Substitutions in a minibinder against a bacterial CENP-V/GFA protein

The target is a bacterial CENP-V/GFA domain-containing protein, and its partner is a 94-residue minibinder.

Target sequence: MSYSCQCPCGTTRYQIHGEPILRFYCHCTICQQQYQAPYVDVSLFKLSDVDWPEGQEITYSRFKRFGAVDRGRCPACDKPILSKMGKGDKAFAFLAARNCVNAGDLPPADMHVFYGTRTADVEDDLPKYNNVFSSRYAFIKRMMAGS

Starting design: GLQERKQRFGQQMLAIMKKHEPKDPEKRKKFQEKMEFAQFLFAIFVGDDDDDDDDDDDDESFKRDMKMFLDLLFEFLNFSREIQEEFLKLLEQQ

Predicted structure:
Amino acid sequence: MSYSCQCPCGTTRYQIHGEPILRFYCHCTICQQQYQAPYVDVSLFKLSDVDWPEGQEITYSRFKRFGAVDRGRCPACDKPILSKMGKGDKAFAFLAARNCVNAGDLPPADMHVFYGTRTADVEDDLPKYNNVFSSRYAFIKRMMAGS
Amino acid sequence: GLQERKQRFGQQMLAIMKKHEPKDPEKRKKFQEKMEFAQFLFAIFVGDDDDDDDDDDDDESFKRDMKMFLDLLFEFLNFSREIQEEFLKLLEQQ
Repeated sequence: MSYSCQCPCGTTRYQIHGEPILRFYCHCTICQQQYQAPYVDVSLFKLSDVDWPEGQEITYSRFKRFGAVDRGRCPACDKPILSKMGKGDKAFAFLAARNCVNAGDLPPADMHVFYGTRTADVEDDLPKYNNVFSSRYAFIKRMMAGS
Repeated sequence: GLQERKQRFGQQMLAIMKKHEPKDPEKRKKFQEKMEFAQFLFAIFVGDDDDDDDDDDDDESFKRDMKMFLDLLFEFLNFSREIQEEFLKLLEQQ
């Protein structure tokens, strides 16, 4: 499966070839502020599946909530476009569904994380992990299982 | 503080893993990759910022949290029984 990805302004573009390892809804306050939304729909991919245009460069900064996540922003519109973590063969990419043109092709979401800082309850049957440790445990467990 | 305690636990786990590093160059390279990945998972699990508002820093809570992490490691990374026993002994000493 290929996913066409871009920033809201369309200047920064890339493709991802493959399926996400997991998909989750993040209710952390950082995501709420950055995306101006109650929560963010996020999919995790192997970084090696990201087909990044040659010569296209963006600036990354640290994502505090996950500690090890570098957040990339479009230089033209200053909006989130891609986040990554890890190194070498064990590197991963985070894609927000709003940055995915064909987001309807993404598999169903697996869970809600950092649900304790939610702005409102979400009525679905997905597992909801409230605190930091349960959220990180659930994330690592799904990441390692390969969904 | 609590973050420093988490970092020290991680350093002690690394020391345990390095003590059991194989001599064979091929096996050593794979073992080093496993050590690096275990450190990466630990960094995700403990974080490195101001998320202490969910954390208790008493010994029972710390041991519980680190046990959860060790359970993930044992499930997904193939460490020898000897290394696993040393990790559990480290946990008991907290």

All structures and binding changes described here are computed predictions, not experimental observations.

The starting design sits on the target mainly through its second and third helices. Binder F40 and I44 meet a target strand at M85, while binder L41, F45, M68, L72 and F76 cover a largely hydrophobic helical surface running from target F133 to A145. Salt bridges join binder E75 to target K141, and D51, in the binder's aspartate-rich loop, to target R136. Every substitution below is in the binder, and each mutant is built from and compared with the best design so far.

1. I44N and E75Q replace an isoleucine lying against target M85 and I140 and the glutamate paired with target K141. With both, predicted affinity falls sharply. The mutant cannot be placed reliably on the target. Lost hydrophobic packing and a lost salt bridge are both plausible causes, but their effects cannot be separated.

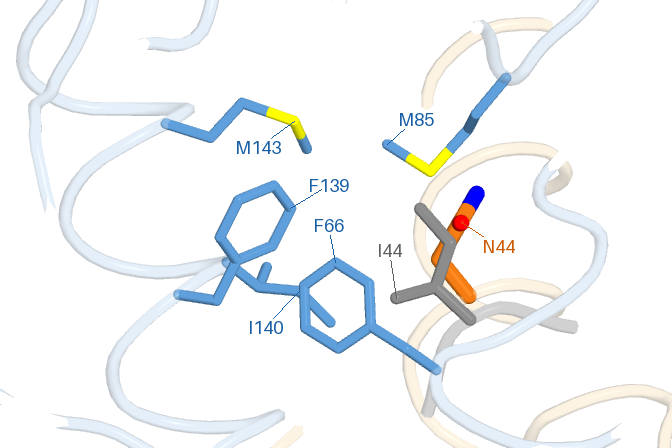
I44N, with the old side chain in gray, the new one in orange, and target residues including M85 and I140 in blue. In every panel, a dashed line is a polar contact in that particular model; only those that persist from model to model count as bonds in the text.

2. A43R changes a helix 2 alanine that has no consistent target contact. Its computed effect on binding is about neutral, and it is not kept. The arginine hydrogen-bonds to the backbone of target G67 but approaches target R62, so charge repulsion may cancel the gain.

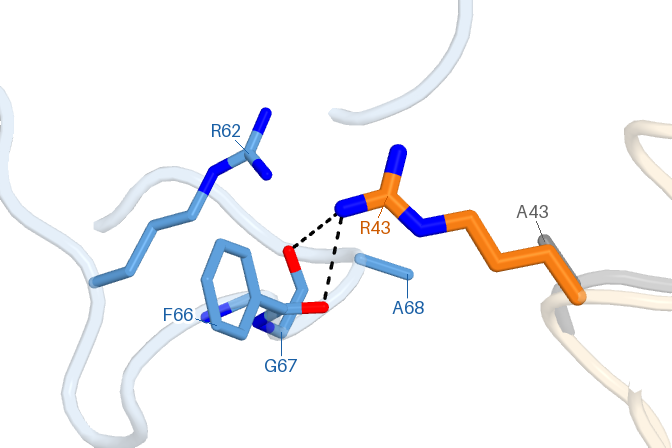
A43R beside target R62, F66, G67 and A68.

3. F76S removes a helix 3 ring that rests on target K141, M144 and A145. The mutant is predicted to bind less readily. Serine reaches only M144, and although binder I44 picks up target M143, this probably cannot replace the surface the ring covers.

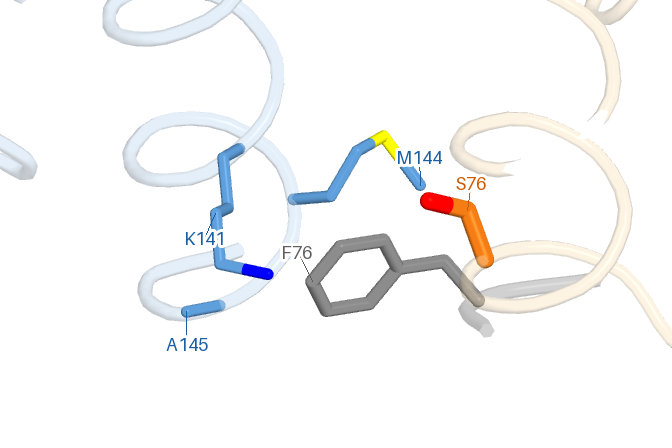
F76S with target K141, M144 and A145.

4. F40L alters the helix 2 residue that covers target M85, G86 and F92. Grafting it onto the best design so far leaves the modelled grip about unchanged, and F40 stays. Leucine touches the same residues, suggesting that hydrophobic bulk matters more here than aromaticity.

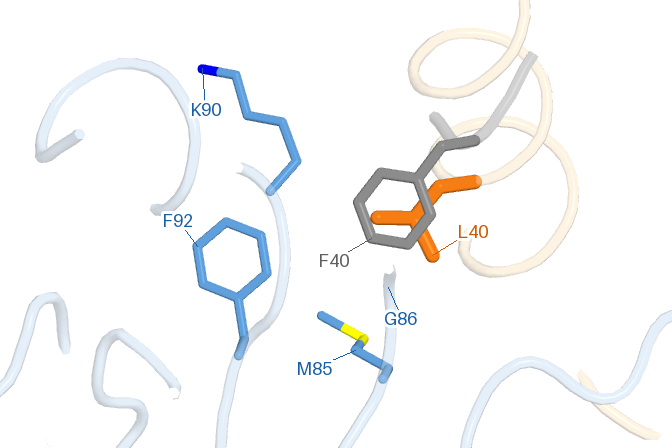
F40L among target M85, G86, K90 and F92.

5. K6R changes a helix 1 lysine that grazes target F133, and L72Y a helix 3 leucine nestled among target Y137, I140 and K141. On this prediction, the pair would make binding much weaker. No dependable bound arrangement emerges. Tyrosine may be too bulky for the leucine's site, though the arginine could also contribute.

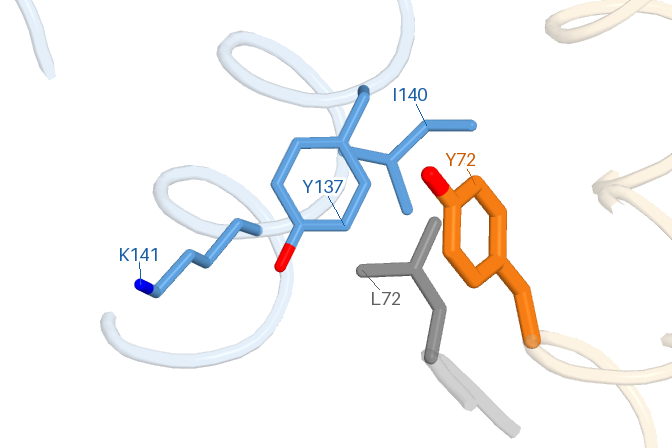
L72Y with target Y137, I140 and K141.

6. Q7L in helix 1 and D50G in the loop replace residues with no lasting target contact. With both in place, predicted binding rises, and they are carried forward. L7 meets target F66, while G50 lightly brushes target C28, I30, K64, F114 and R136. Binder Q3 and D48 also engage F66, and the backbone hydrogen bond to R136 passes from binder V46 to G47. Either the added hydrophobic contact or a more flexible loop could explain the gain.

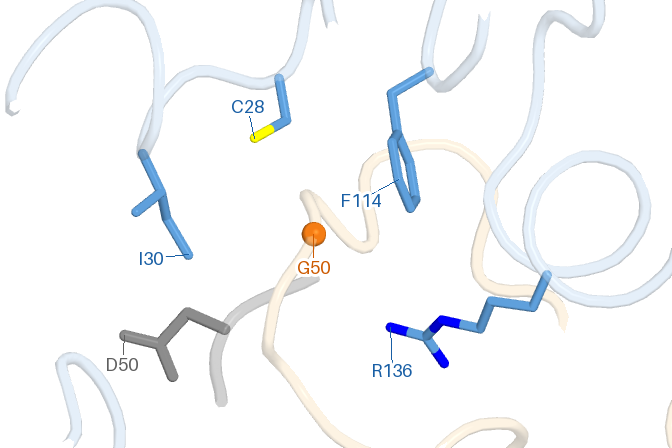
D50G near target C28, I30, F114 and R136, with the old binder overlaid on the new pose.

7. F40N replaces the ring on target M85, G86 and F92, and G47Y the loop glycine whose backbone bonds to target R136. With these substitutions, computed affinity drops steeply. The binder's position becomes uncertain. A polar amide probably suits that hydrophobic patch poorly, and tyrosine may distort the loop, but neither is tested alone.

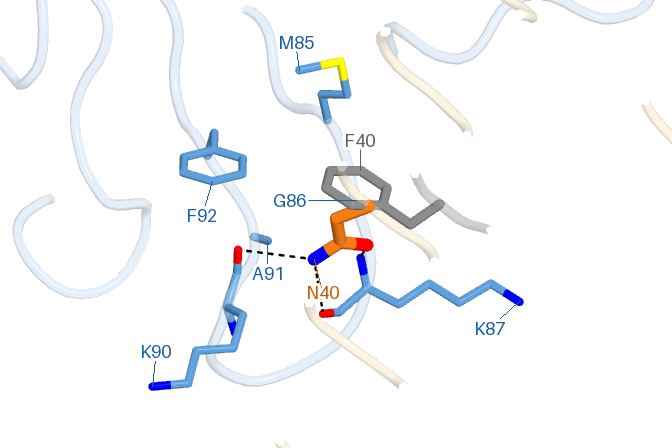
F40N and the target region around M85, G86 and F92.

8. L41I reshapes a helix 2 side chain in contact with target M144. The predicted effect on binding is detrimental. Isoleucine keeps M144 and adds target I140, so the contacts do not explain the loss. Branching close to the backbone may fit this helix less well.

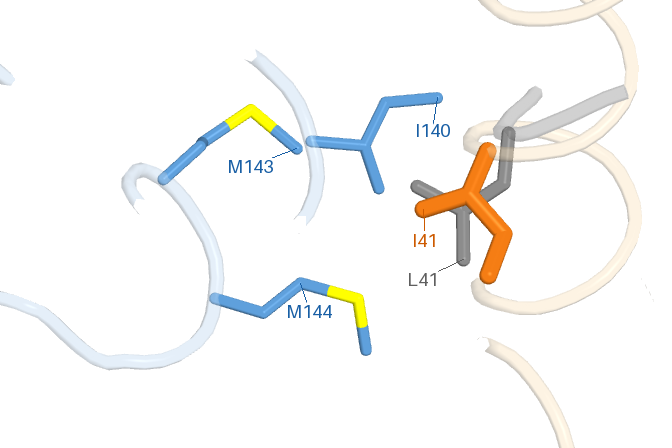
L41I beside target I140, M143 and M144.

9. G47Q and D49H both alter the loop. G47 bonds through its backbone to target R136, while D49 lies along target G67 to V69, hydrogen-bonds to that backbone and pairs with target R71. The binder is now expected to bind less readily. Q47 retains the R136 bond and adds target A68, but H49 shifts to target C28 and F114, and binder D48 and D51 lose hydrogen bonds. Disruption of this polar network is the likely cost.

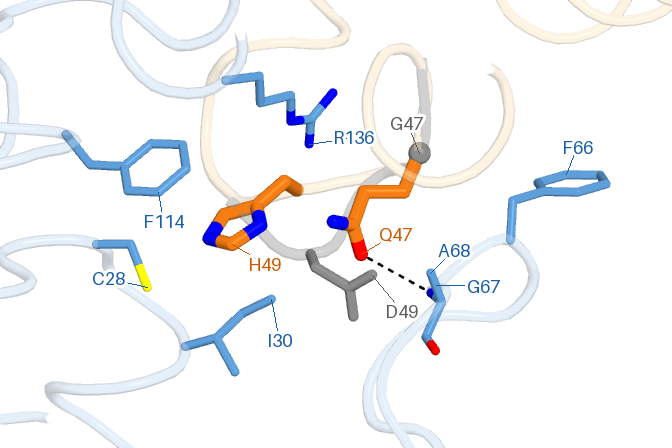
D49H and G47Q with target residues including C28, A68, F114 and R136.

10. L7F changes the leucine on target F66, and F76M the ring on target K141 and M144. Adding them to the best design so far greatly loosens its predicted grip. Both new residues keep those partners, M76 also reaches target I140, and binder D51 loses its bond to the backbone of target T29. These modest shifts do not account for so large a drop.

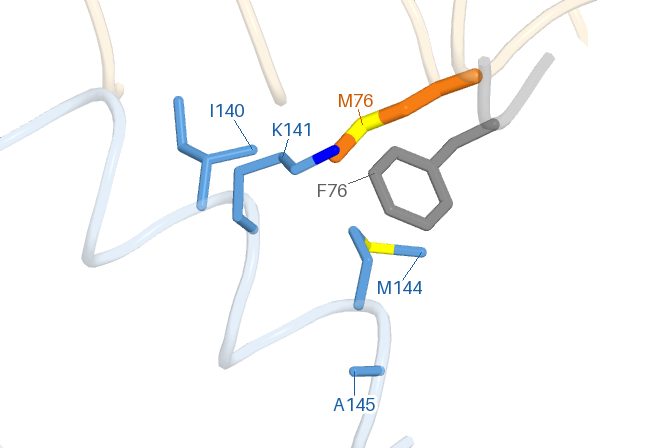
F76M with target I140, K141, M144 and A145.

11. F37T shrinks a helix 2 residue that touches target K90 and M144. On this prediction, it would make binding stronger, and it is kept. Threonine retains only K90, but binder F40 now reaches K90 too, and binder F76 regains target A145, a contact lost in mutant 6. Removing the ring may let its neighbours settle closer.

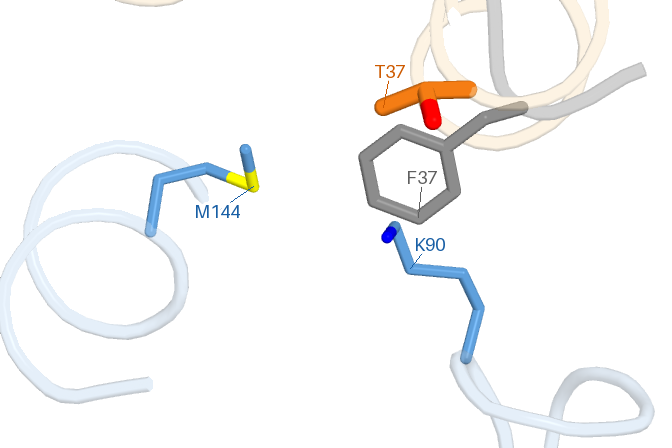
F37T beside target K90 and M144.

12. D48M replaces a loop aspartate that lies against target K64 and F66 and hydrogen-bonds to the target backbone at F66 and G67. With it in place, modelled binding falls. Methionine turns to target R136 and F139, taking over the backbone bond to R136 from binder G47. The new packing apparently does not repay the aspartate's lost hydrogen bonds.

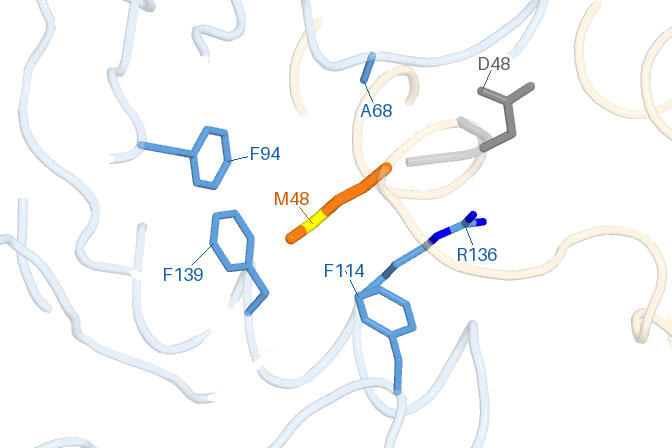
D48M near target A68, R136 and F139, with the old binder overlaid on the new pose.

13. A43R is tried in the current background, where the alanine just grazes target A68. With it, predicted affinity stays about where it was, and A43 remains. Arginine makes fuller contact with A68, but the nearby positive charge of target R62 may again offset the benefit.

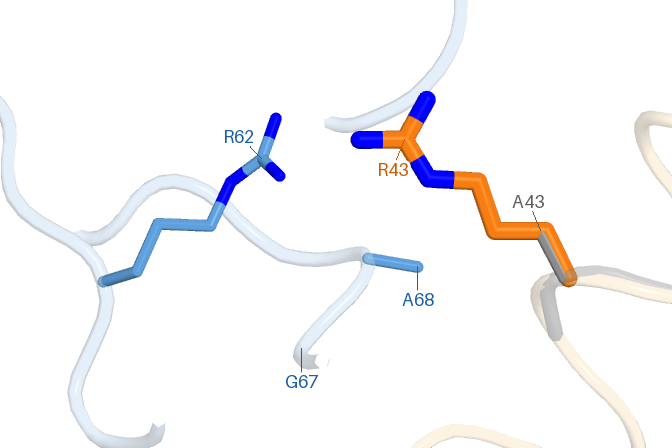
A43R with target R62, G67 and A68.

14. D65L and F76S change helix 3 residues, the first touching target F133 and the second target K141, M144 and A145. Their computed effect on binding is unfavorable. L65 stays on F133, whereas S76 keeps only a faint contact with M144. Given mutant 3, the missing ring is the likelier cause, and the effect of D65L alone is unknown.

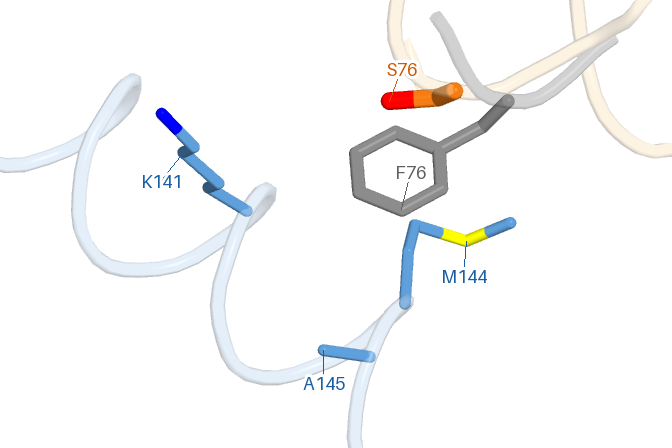
F76S beside target K141, M144 and A145.

15. L72Q puts an amide in place of the leucine among target Y137, I140 and K141. The mutant is predicted to bind far less readily. Glutamine still touches Y137 and I140 and even hydrogen-bonds to the Y137 backbone, but binder E75 loses its salt bridge, and binder F45 and F76 lose packing. Leucine seems to hold this whole area in position, consistent with mutant 5.

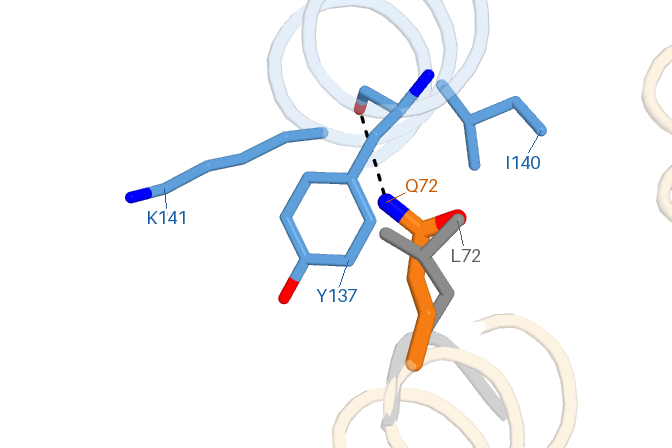
L72Q among target Y137, I140 and K141.

16. K6M replaces the lysine that skims target F133. Grafting it onto the best design so far improves the predicted grip, and it is carried forward. Methionine settles against F133, and binder L41 gains target I140. An uncharged, flexible side chain probably suits that aromatic surface better.

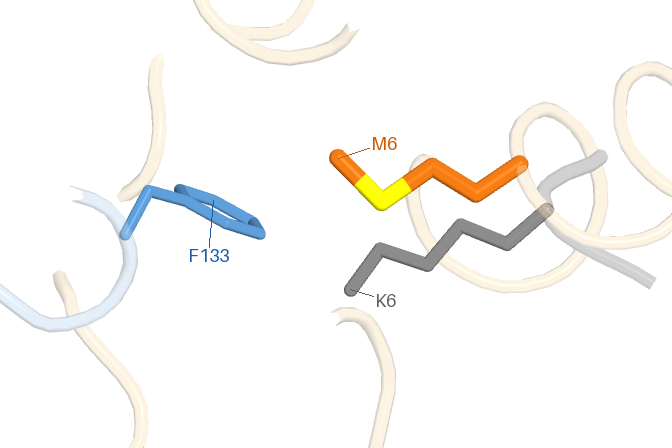
K6M beside target F133.

17. F76M, on its own, replaces the ring spanning target K141, M144 and A145. On this prediction, it would make binding much weaker. Methionine keeps K141 and M144 but misses A145, while binder L7 regains target F66. Since serine also loses here, the site seems to need the ring's shape as well as its hydrophobicity.

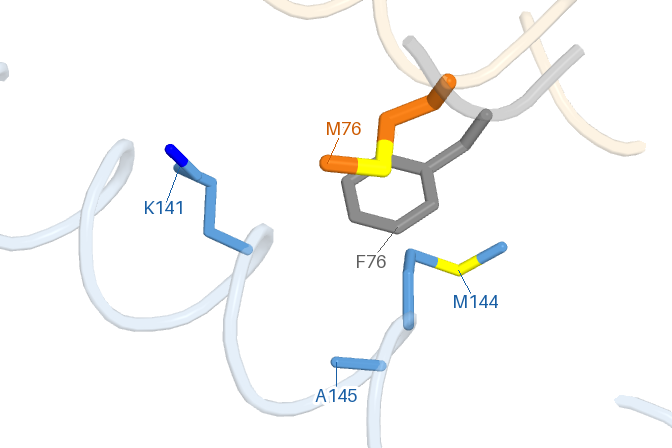
F76M with target K141, M144 and A145.

The best design overall is mutant 16, which carries K6M, Q7L, F37T and D50G. It is predicted to bind far better than the starting design, and its interface is modelled with confidence.

Final design: GLQERMLRFGQQMLAIMKKHEPKDPEKRKKFQEKMETAQFLFAIFVGDDGDDDDDDDDDESFKRDMKMFLDLLFEFLNFSREIQEEFLKLLEQQ

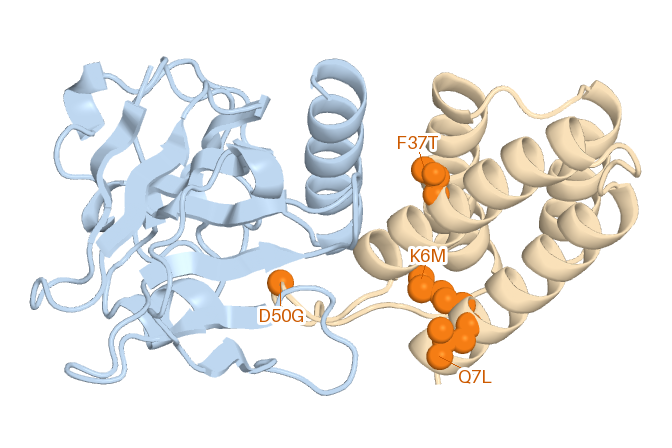
The final complex, with the target in pale blue, the binder in pale orange and the side chains that differ from the start as orange spheres.

Against this target, the predictions favor a hydrophobic core made of binder F40, L41, I44, F45, L72 and F76, with E75 paired to target K141 at its edge. Position 76 prefers phenylalanine to serine or methionine, 72 prefers leucine to glutamine, and 41 prefers leucine to isoleucine, whereas 40 accepts either phenylalanine or leucine. Around this core, the predictions favor methionine at 6 and the smaller threonine at 37. Leucine at 7 and glycine at 50 are supported only as a pair.

In the binder's loop, the predictions favor polar contacts, with aspartates at 48, 49 and 51 bonding to the target backbone and D49 also pairing with target R71. They argue against disturbing this network or putting polar side chains in the core, and they show no gain from an arginine next to target R62.